# A nanobody interface on 5-carboxymethyl-2-hydroxymuconate isomerase

The target is 5-carboxymethyl-2-hydroxymuconate isomerase from Pseudoalteromonas, and the binder is a nanobody (VHH).

Target sequence: MPHIIIELSDNLAPQAQFIVERIQQSAVSCGLFDSSSVKTRALIYQHFVLGNHSDSFIHVQAKILSGRTERQKQDLSDCLIDCLQHHWPNEGCLSVEIIDMDKQSYRKHQK

Starting nanobody: QVQLVESGGGLVQAGGSLRLSCAASGLIFEDYHMGWFRQAPGKEREFVAAIGIFGTTKYADSVKGRFTISRDNSKNTQYLQMNSLKPEDTAVYYCAASLQFNALRGGNAAYWGQGTQVTVSS

Predicted starting complex, target first:
Amino acid sequence: MPHIIIELSDNLAPQAQFIVERIQQSAVSCGLFDSSSVKTRALIYQHFVLGNHSDSFIHVQAKILSGRTERQKQDLSDCLIDCLQHHWPNEGCLSVEIIDMDKQSYRKHQK
Amino acid sequence: QVQLVESGGGLVQAGGSLRLSCAASGLIFEDYHMGWFRQAPGKEREFVAAIGIFGTTKYADSVKGRFTISRDNSKNTQYLQMNSLKPEDTAVYYCAASLQFNALRGGNAAYWGQGTQVTVSS
């Protein structure tokens, strides 16, 4: 049950919905999840400083249920970062991390 | 329907190079992750390389640094540049396509080519 949280600088806010949709599609095409289970959203940061002097960033947190192999996690993060690099090839600060969620304590209800 | 057609195989001496091509038809090529598998006589088909829709590349350890996968969406074609070939690379090479990258990596591709023979002599 992936929750994908995109953190981005406010100068990218006009593109936020497009970023969400591209990342959703990339996560689904990786093939690790049922497509209906992937939930993607964005947070806009008004205040930030980047050490490389970039004026913008996109950071993706892919929170997935624990139990995936390291190969599966690396394939997912590579799919997501390549999607970002494809659509935003001139962004100087793009990153992805995979975060295990505790499978035993996770609860959901969908209707 | 969907067809994947390999070409570029042949006989080559050890240390030589070959470039395989796989032309695809009947699918929206830019939506498919593409890959190469190989099967030597009496062995299981094994993963060689894959390229994702946005350019992610993955290689088997045995070919890393010698083989380069690429794709050209305008020609509906993927390529495998094989350098520094060894007799151990002798196999039938298969083109594969999948909408799901992990399925492709695991050998559960939706579509397969008929294969092209690569023979590396010592």
């Amino acid at each position: 049950m992936p929750h994908i949280i995109i953190e981005l600088s406010d100068n990218l806010a006009p593109q936020a919905q497009f970023i969400v949709e591209r990342i959703q599609q990339s996560a689904v095409s990786c093939g690790l999840f049922d497509s209906s289970s992937v939930k993607t959203r964005a947070l806009i940061y008004q205040h930030f400083v980047l050490g490389n002097h970039s004026d913008s960033f996109i950071h993706v947190q892919a929170k997935i249920l624990s139990g995936r192999t390291e190969r599966q996690k690396q394939d997912l993060s590579d799919c997501l970062i390549d999607c970002l690099q494809h659509h935003w090839p001139n962004e100087g600060c793009l990153s992805v991390e995979i975060i295990d969620m505790d499978k035993q304590s996770y609860r959901k209800h969908q209707k | 329907q969907v067809q994947l057609v390999e070409s570029g195989g042949g006989l080559v001496q050890a240390g030589g190079s070959l470039r395989l091509s796989c032309a695809a038809s009947g699918l929206i090529f830019e939506d498919y992750h593409m890959g190469w598998f190989r099967q030597a006589p009496g062995k299981e088909r094994e993963f060689v390389a894959a390229i994702g829709i946005f350019g992610t590349t993955k290689y088997a350890d045995s070919v890393k640094g010698r083989f380069t996968i690429s794709r050209d969406n305008s020609k509906n074609t993927q390529y495998l540049q094989m350098n520094s070939l060894k007799p151990e690379d002798t196999a039938v090479y298969y083109c594969a396509a999948s909408l799901q990258f992990n399925a492709l990596r695991g050998g559960n591709a939706a579509y397969w080519g008929q294969g092209t023979q690569v023979t590396v002599s010592s």

The site is mostly helical. It comprises target S29 and C30, the adjoining loop residues G31 and L32, and a stretch from R71 to H87 that includes D75, D78, C79 and D82. Both chains are numbered sequentially, without an antibody numbering scheme.

All structures and binding effects described here are computed, not measured. Each mutant is built on and compared with the reference, the best design up to that point. The first reference is the starting nanobody, which the calculation cannot place reliably on the target.

## CDR2 and the helix bearing D82

G52L+T56N, both in CDR2, is strongly favored by the calculation and becomes the reference. The nanobody now has a defined position, with its L52 lying against target D78, C79 and D82. Its N56 rests on D82, hydrogen-bonds to it through the backbone, and forms another hydrogen bond with target Q85. Leucine plausibly supplies nonpolar surface that glycine lacks, while asparagine suits the polar surroundings, but their contributions cannot be separated.

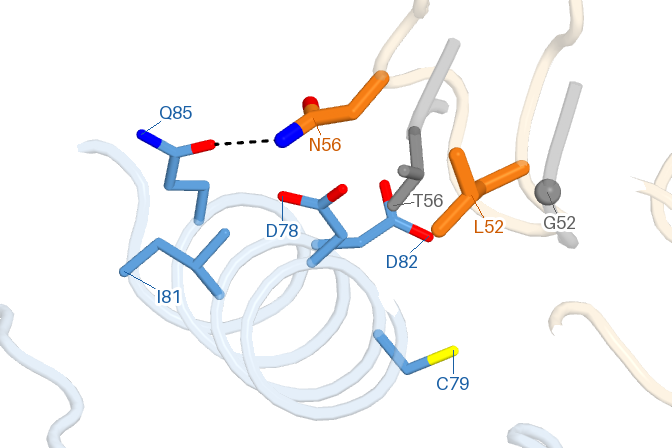
G52L and T56N near target D78, C79, D82 and Q85, with old side chains in gray, new ones in orange and target residues in blue. Throughout, dashed lines are the polar contacts of just the one model drawn; the description keeps to bonds found in a majority of the models.

G55R+F101I is a far poorer predicted binder, and its placement becomes uncertain. In the reference, G55 of CDR2 only grazes target D82. F101 of CDR3 lies against target D75 and C79, and its backbone hydrogen-bonds to that of S29 and C30. Arginine may crowd the CDR2 loop, or a branched isoleucine may be a poor replacement for a flat ring.

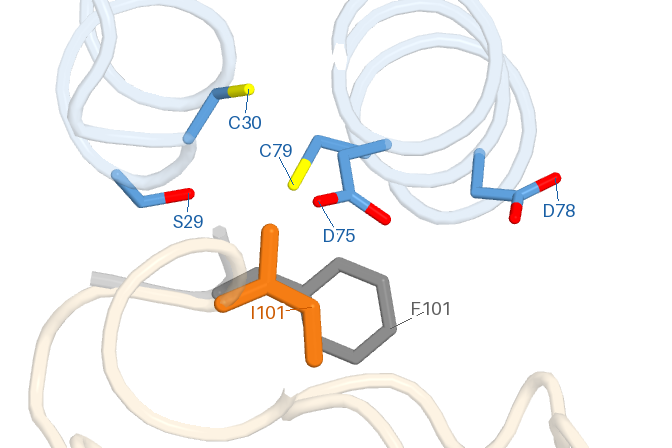
F101I with target S29, C30, D75, D78 and C79.

F54Q+F101Y underperforms badly in silico and yields no dependable model of the complex. F54 of CDR2 ordinarily covers target D82, C83 and H86, with a backbone hydrogen bond to D82. Tyrosine preserves the ring at 101, whereas glutamine removes the one at 54. The latter is the likelier cause on chemical grounds, although this pair alone cannot establish it.

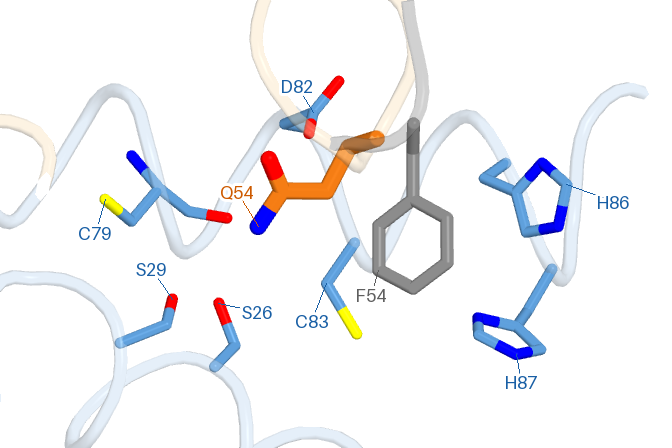
F54Q, laid onto the reference pose, with target C79, D82, C83, H86 and H87.

The CDR2 pair I53P+K58S is predicted to be strongly deleterious. Proline, like isoleucine, only brushes target D82. Serine, however, gives up the packing and salt bridge that K58 makes with target D78, and binder N102 also loses its packing against C30. The missing charge pair is a reasonable explanation, though proline may also distort the loop.

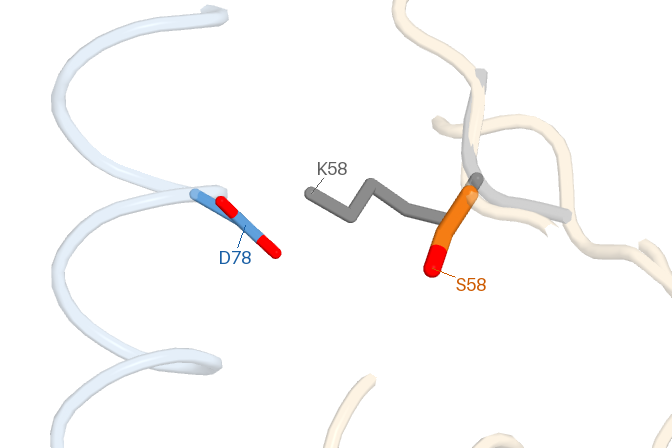
K58S beside target D78.

## CDR1 and CDR3 beside S29

H33N+F101L is heavily disfavored by the calculation. H33 of CDR1 has a marginal contact with target S29, which asparagine does not maintain. L101 still meets target D75 and C79 but lacks the backbone hydrogen bonds to S29 and C30. Binder L52 also leaves C79, and N102 loses its hydrogen bond to D75. The smaller side chains seem to support the neighboring contacts less well.

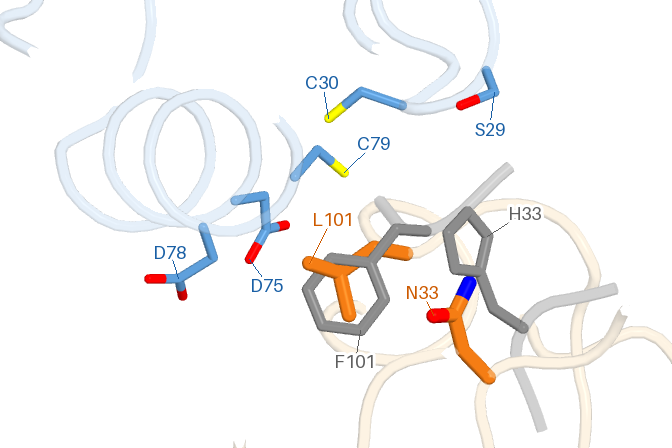
H33N and F101L near target S29, C30, D75 and C79.

L52K+L99W is a much poorer predicted binder, with no settled position on the target. Lysine might seem suited to target D78 and D82, but the leucine it replaces also covers C79, where burying a charge could be costly. L99 of CDR3 barely reaches target S29, and a bulky tryptophan there could disturb the loop.

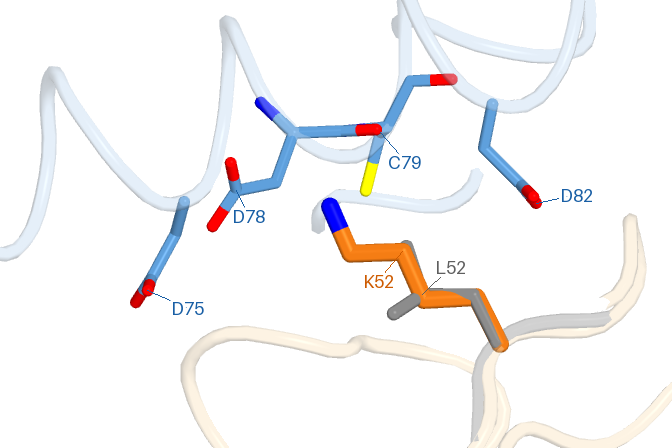
L52K, superimposed on the reference pose, with target D78, C79 and D82.

F54L+L99V also falls far short of the reference in silico and cannot be positioned with confidence. Both substitutions stay hydrophobic while reducing size. Leucine may cover target C83 and H86 less fully than F54 does. L99 makes so little contact that any effect of valine would probably act through the shape of CDR3.

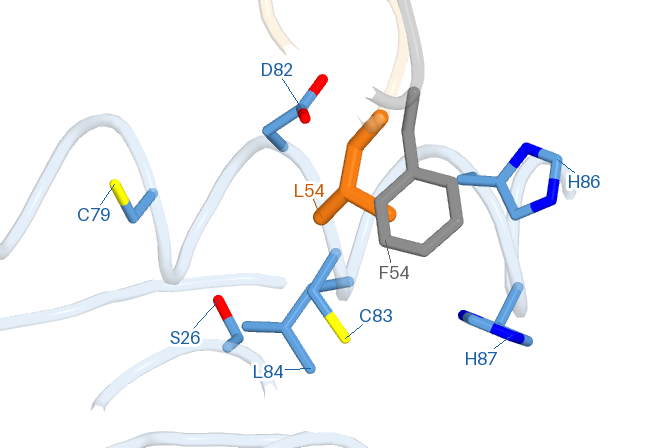
F54L, laid onto the reference pose, near target D82, C83, H86 and H87.

## The charged surface around R71 and D78

I53A+R105I is predicted to be deleterious. Alanine keeps the faint contact of position 53 with target D82. R105 of CDR3 lies against target R71 and D75, placing like charges close together. Isoleucine removes that repulsion and still touches R71, but it no longer reaches D75, and binder L52 loses contact with D78. These losses may outweigh the electrostatic relief.

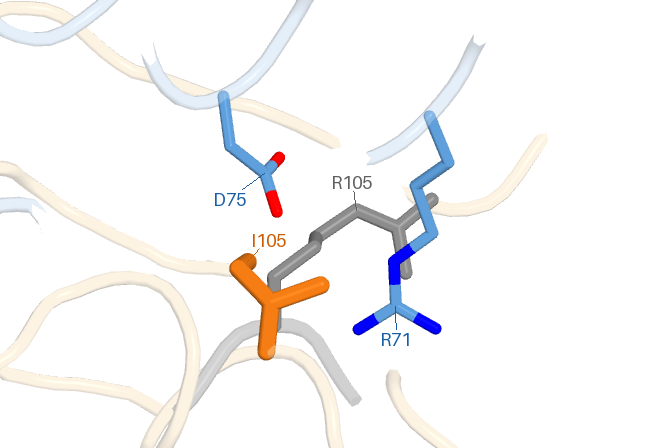
R105I with target R71 and D75.

L52F+K58D is strongly disfavored by the calculation, which finds no reliable binding geometry. Aspartate replaces the lysine that pairs with target D78, presumably turning attraction into repulsion. Phenylalanine meanwhile adds bulk where leucine meets D78, C79 and D82, so the charge reversal need not be the only cause.

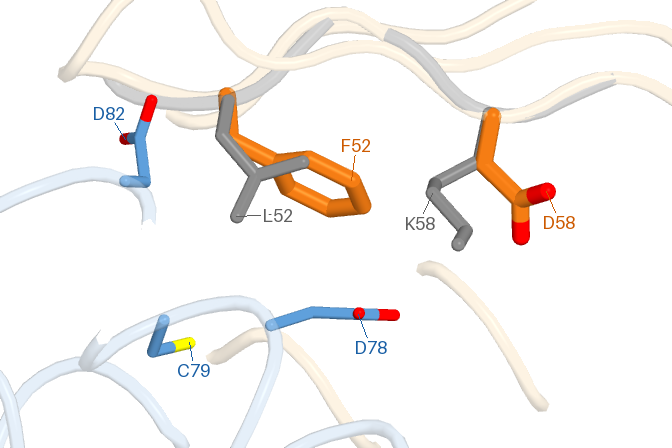
L52F and K58D, superimposed on the reference pose, with target D78, C79 and D82.

N56K+R105Y underperforms in silico. K56 keeps the backbone hydrogen bond to target D82 and lies along D78, I81 and D82, but it loses the bond to Q85 and forms no salt bridge. Y105 touches target R71 and hydrogen-bonds to it through the backbone, while releasing D75. Binder H33 gains a hydrogen bond to S29, and N102 trades its contacts with C30, L32 and D75 for packing and a hydrogen bond at G31. The new contacts apparently do not make up for the old.

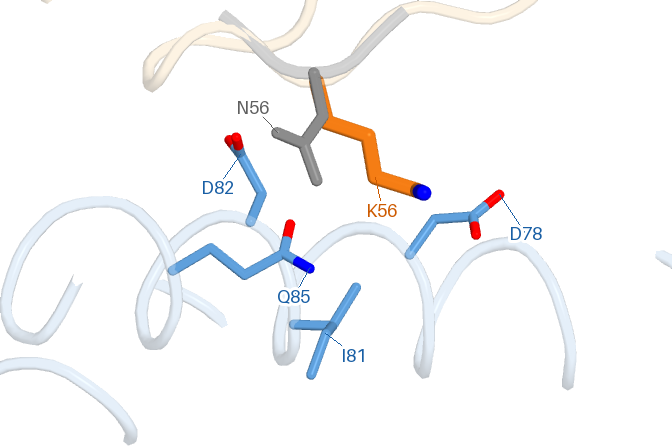
N56K near target D78, I81, D82 and Q85.

## The surface around C30, C79 and H86

H33F+F101Y is predicted to be strongly beneficial and is carried forward as the reference. Where histidine only grazed target S29, F33 lies against both S29 and C79. Y101 retains the backbone hydrogen bonds to S29 and C30 and the packing against D75 and C79. The visible gain is at 33, where a larger, nonpolar ring probably complements the cysteine, but neither substitution is tested alone. Since Y101 is accommodated here, suspicion for the earlier F54Q+F101Y result falls more heavily on F54Q.

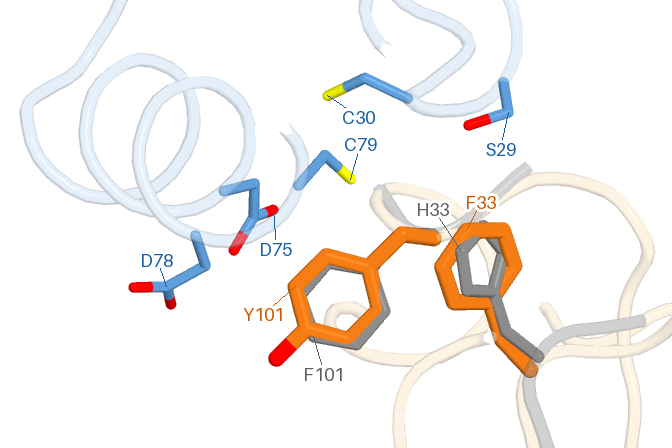
H33F and F101Y with target S29, C30, D75 and C79.

F54R+K58R is a far poorer predicted binder than this reference, in which F54 spans target D82, C83, H86 and H87. R54 keeps its backbone hydrogen bond to D82 and its contact with D82 and H86, but leaves C83 and H87. R58 preserves the packing and salt bridge at D78, and binder Y101 gains contact with D78. Reduced coverage at 54 is thus the more evident explanation, consistent with the glutamine and leucine mutants.

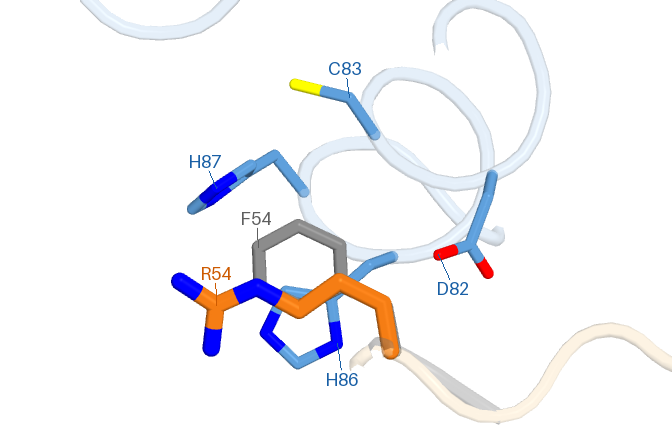
F54R with target D82, C83, H86 and H87.

L52R+Y101R is sharply disfavored by the calculation and leaves the binding mode unresolved. Both original side chains border target aspartates, but both also cover C79. As with lysine at 52, a flexible, charged side chain appears to be a poor exchange for shaped packing, even on an acidic surface.

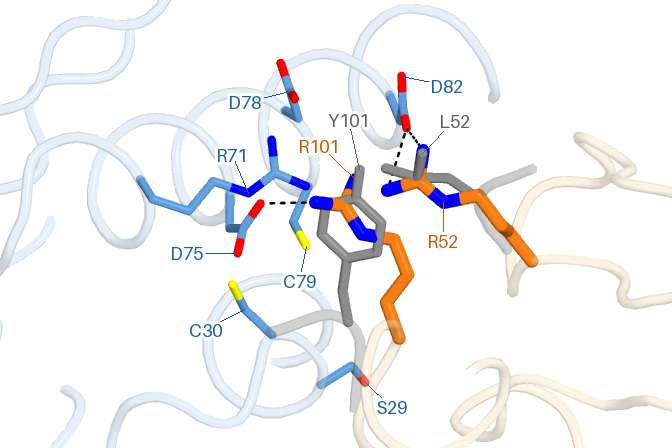
L52R and Y101R near target D75, D78, C79 and D82.

F33I+L99V underperforms by a wide margin in silico, again without a trustworthy placement. Isoleucine may fail to span target S29 and C79 as the F33 ring does. However, L99V occurs in both this mutant and the disfavored F54L+L99V, so it may contribute despite the slight contact of L99 with S29.

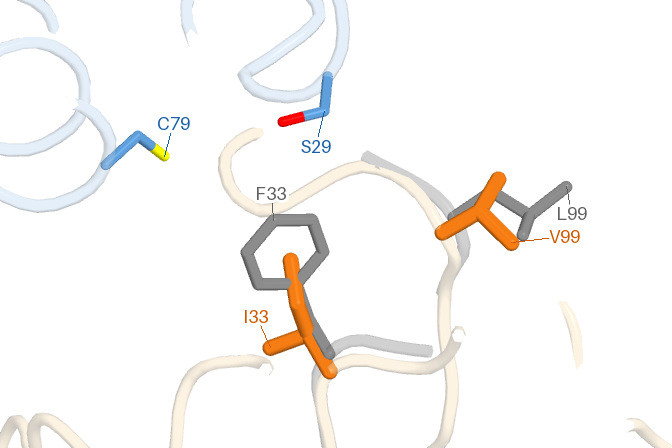
F33I and L99V near target S29 and C79.

L52F+R105Y is predicted to be strongly deleterious. F52 meets target D78, C79 and D82 just as leucine does, so its contacts reveal no defect. Y105 touches and hydrogen-bonds to R71 but loses D75. Binder Y101 loses its backbone bond to C30, and N102 shifts from packing against C30 and L32 to packing and hydrogen bonding at G31. A similar shift accompanies N56K+R105Y, suggesting that tyrosine at 105 displaces CDR3.

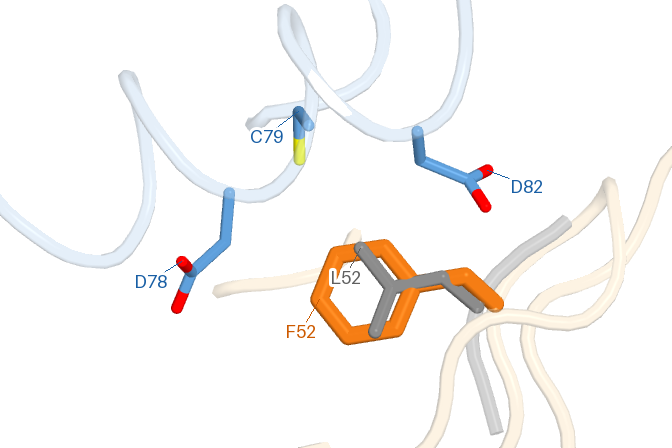
L52F with target D78, C79 and D82.

F33E+N102K is a much poorer predicted binder, for which no credible arrangement emerges. Glutamate puts a charge where F33 covers target S29 and C79. Lysine replaces the compact N102 of CDR3, which lies against target C30 and L32 and hydrogen-bonds to D75 and, through its backbone, to the backbone of C30. Either substitution could disrupt this region.

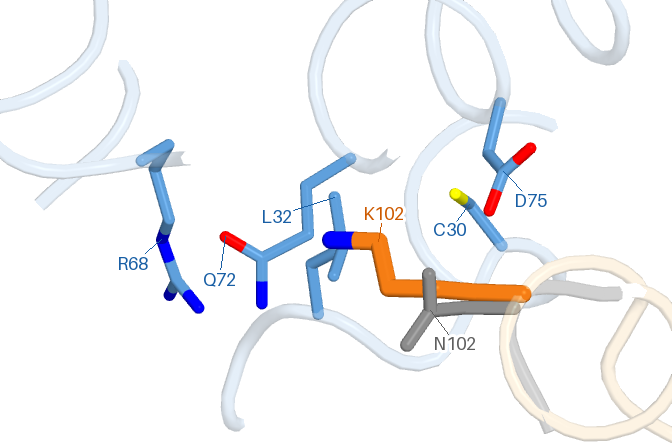
N102K, laid onto the reference pose, near target C30, L32, Q72 and D75.

## The interface as a whole

The best design carries H33F+G52L+T56N+F101Y. It is a far better predicted binder than the starting nanobody, and its interface is modelled with confidence.

Final nanobody: QVQLVESGGGLVQAGGSLRLSCAASGLIFEDYFMGWFRQAPGKEREFVAAILIFGNTKYADSVKGRFTISRDNSKNTQYLQMNSLKPEDTAVYYCAASLQYNALRGGNAAYWGQGTQVTVSS

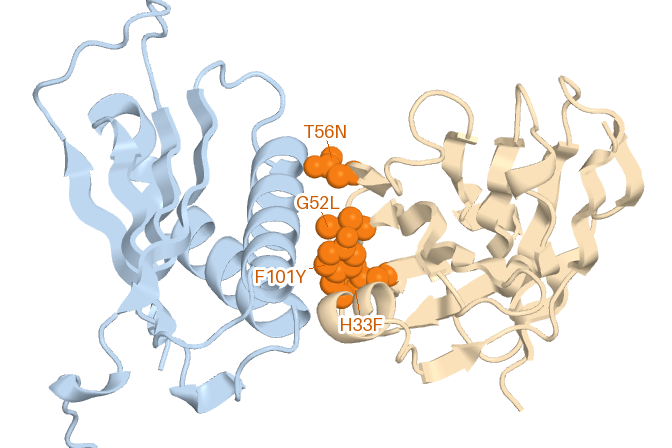
The final complex, with the target in pale blue, the nanobody in pale orange and the side chains that differ from the start as orange spheres.

Because the substitutions come in pairs, preferences at single positions are inferences. The predictions favor uncharged packing around target C79, supplied by phenylalanine at binder position 33, leucine at 52 and an aromatic ring at 101. They also favor phenylalanine at 54, covering C83, H86 and H87.

Polar contacts surround this core. In CDR2, the backbone of 54 to 56 hydrogen-bonds to target D82, asparagine at 56 reaches Q85, and a positive side chain at 58 pairs with D78. In CDR3, Q100 rests on G31 and the backbone of 101 and 102 engages S29 and C30. Asparagine at 102 and arginine at 105 both reach D75, and the arginine is preferred to the alternatives tried despite the nearby R71.

The predictions argue against charged side chains at 33, 52, 54 or 101, against replacing the rings with aliphatic residues, and against removing or reversing the charge at 58. They also give no support for changing I53, G55 or L99, however light their contacts. Although this site is acidic, the calculation favors close-fitting nonpolar side chains and an undisturbed set of hydrogen bonds over added positive charge.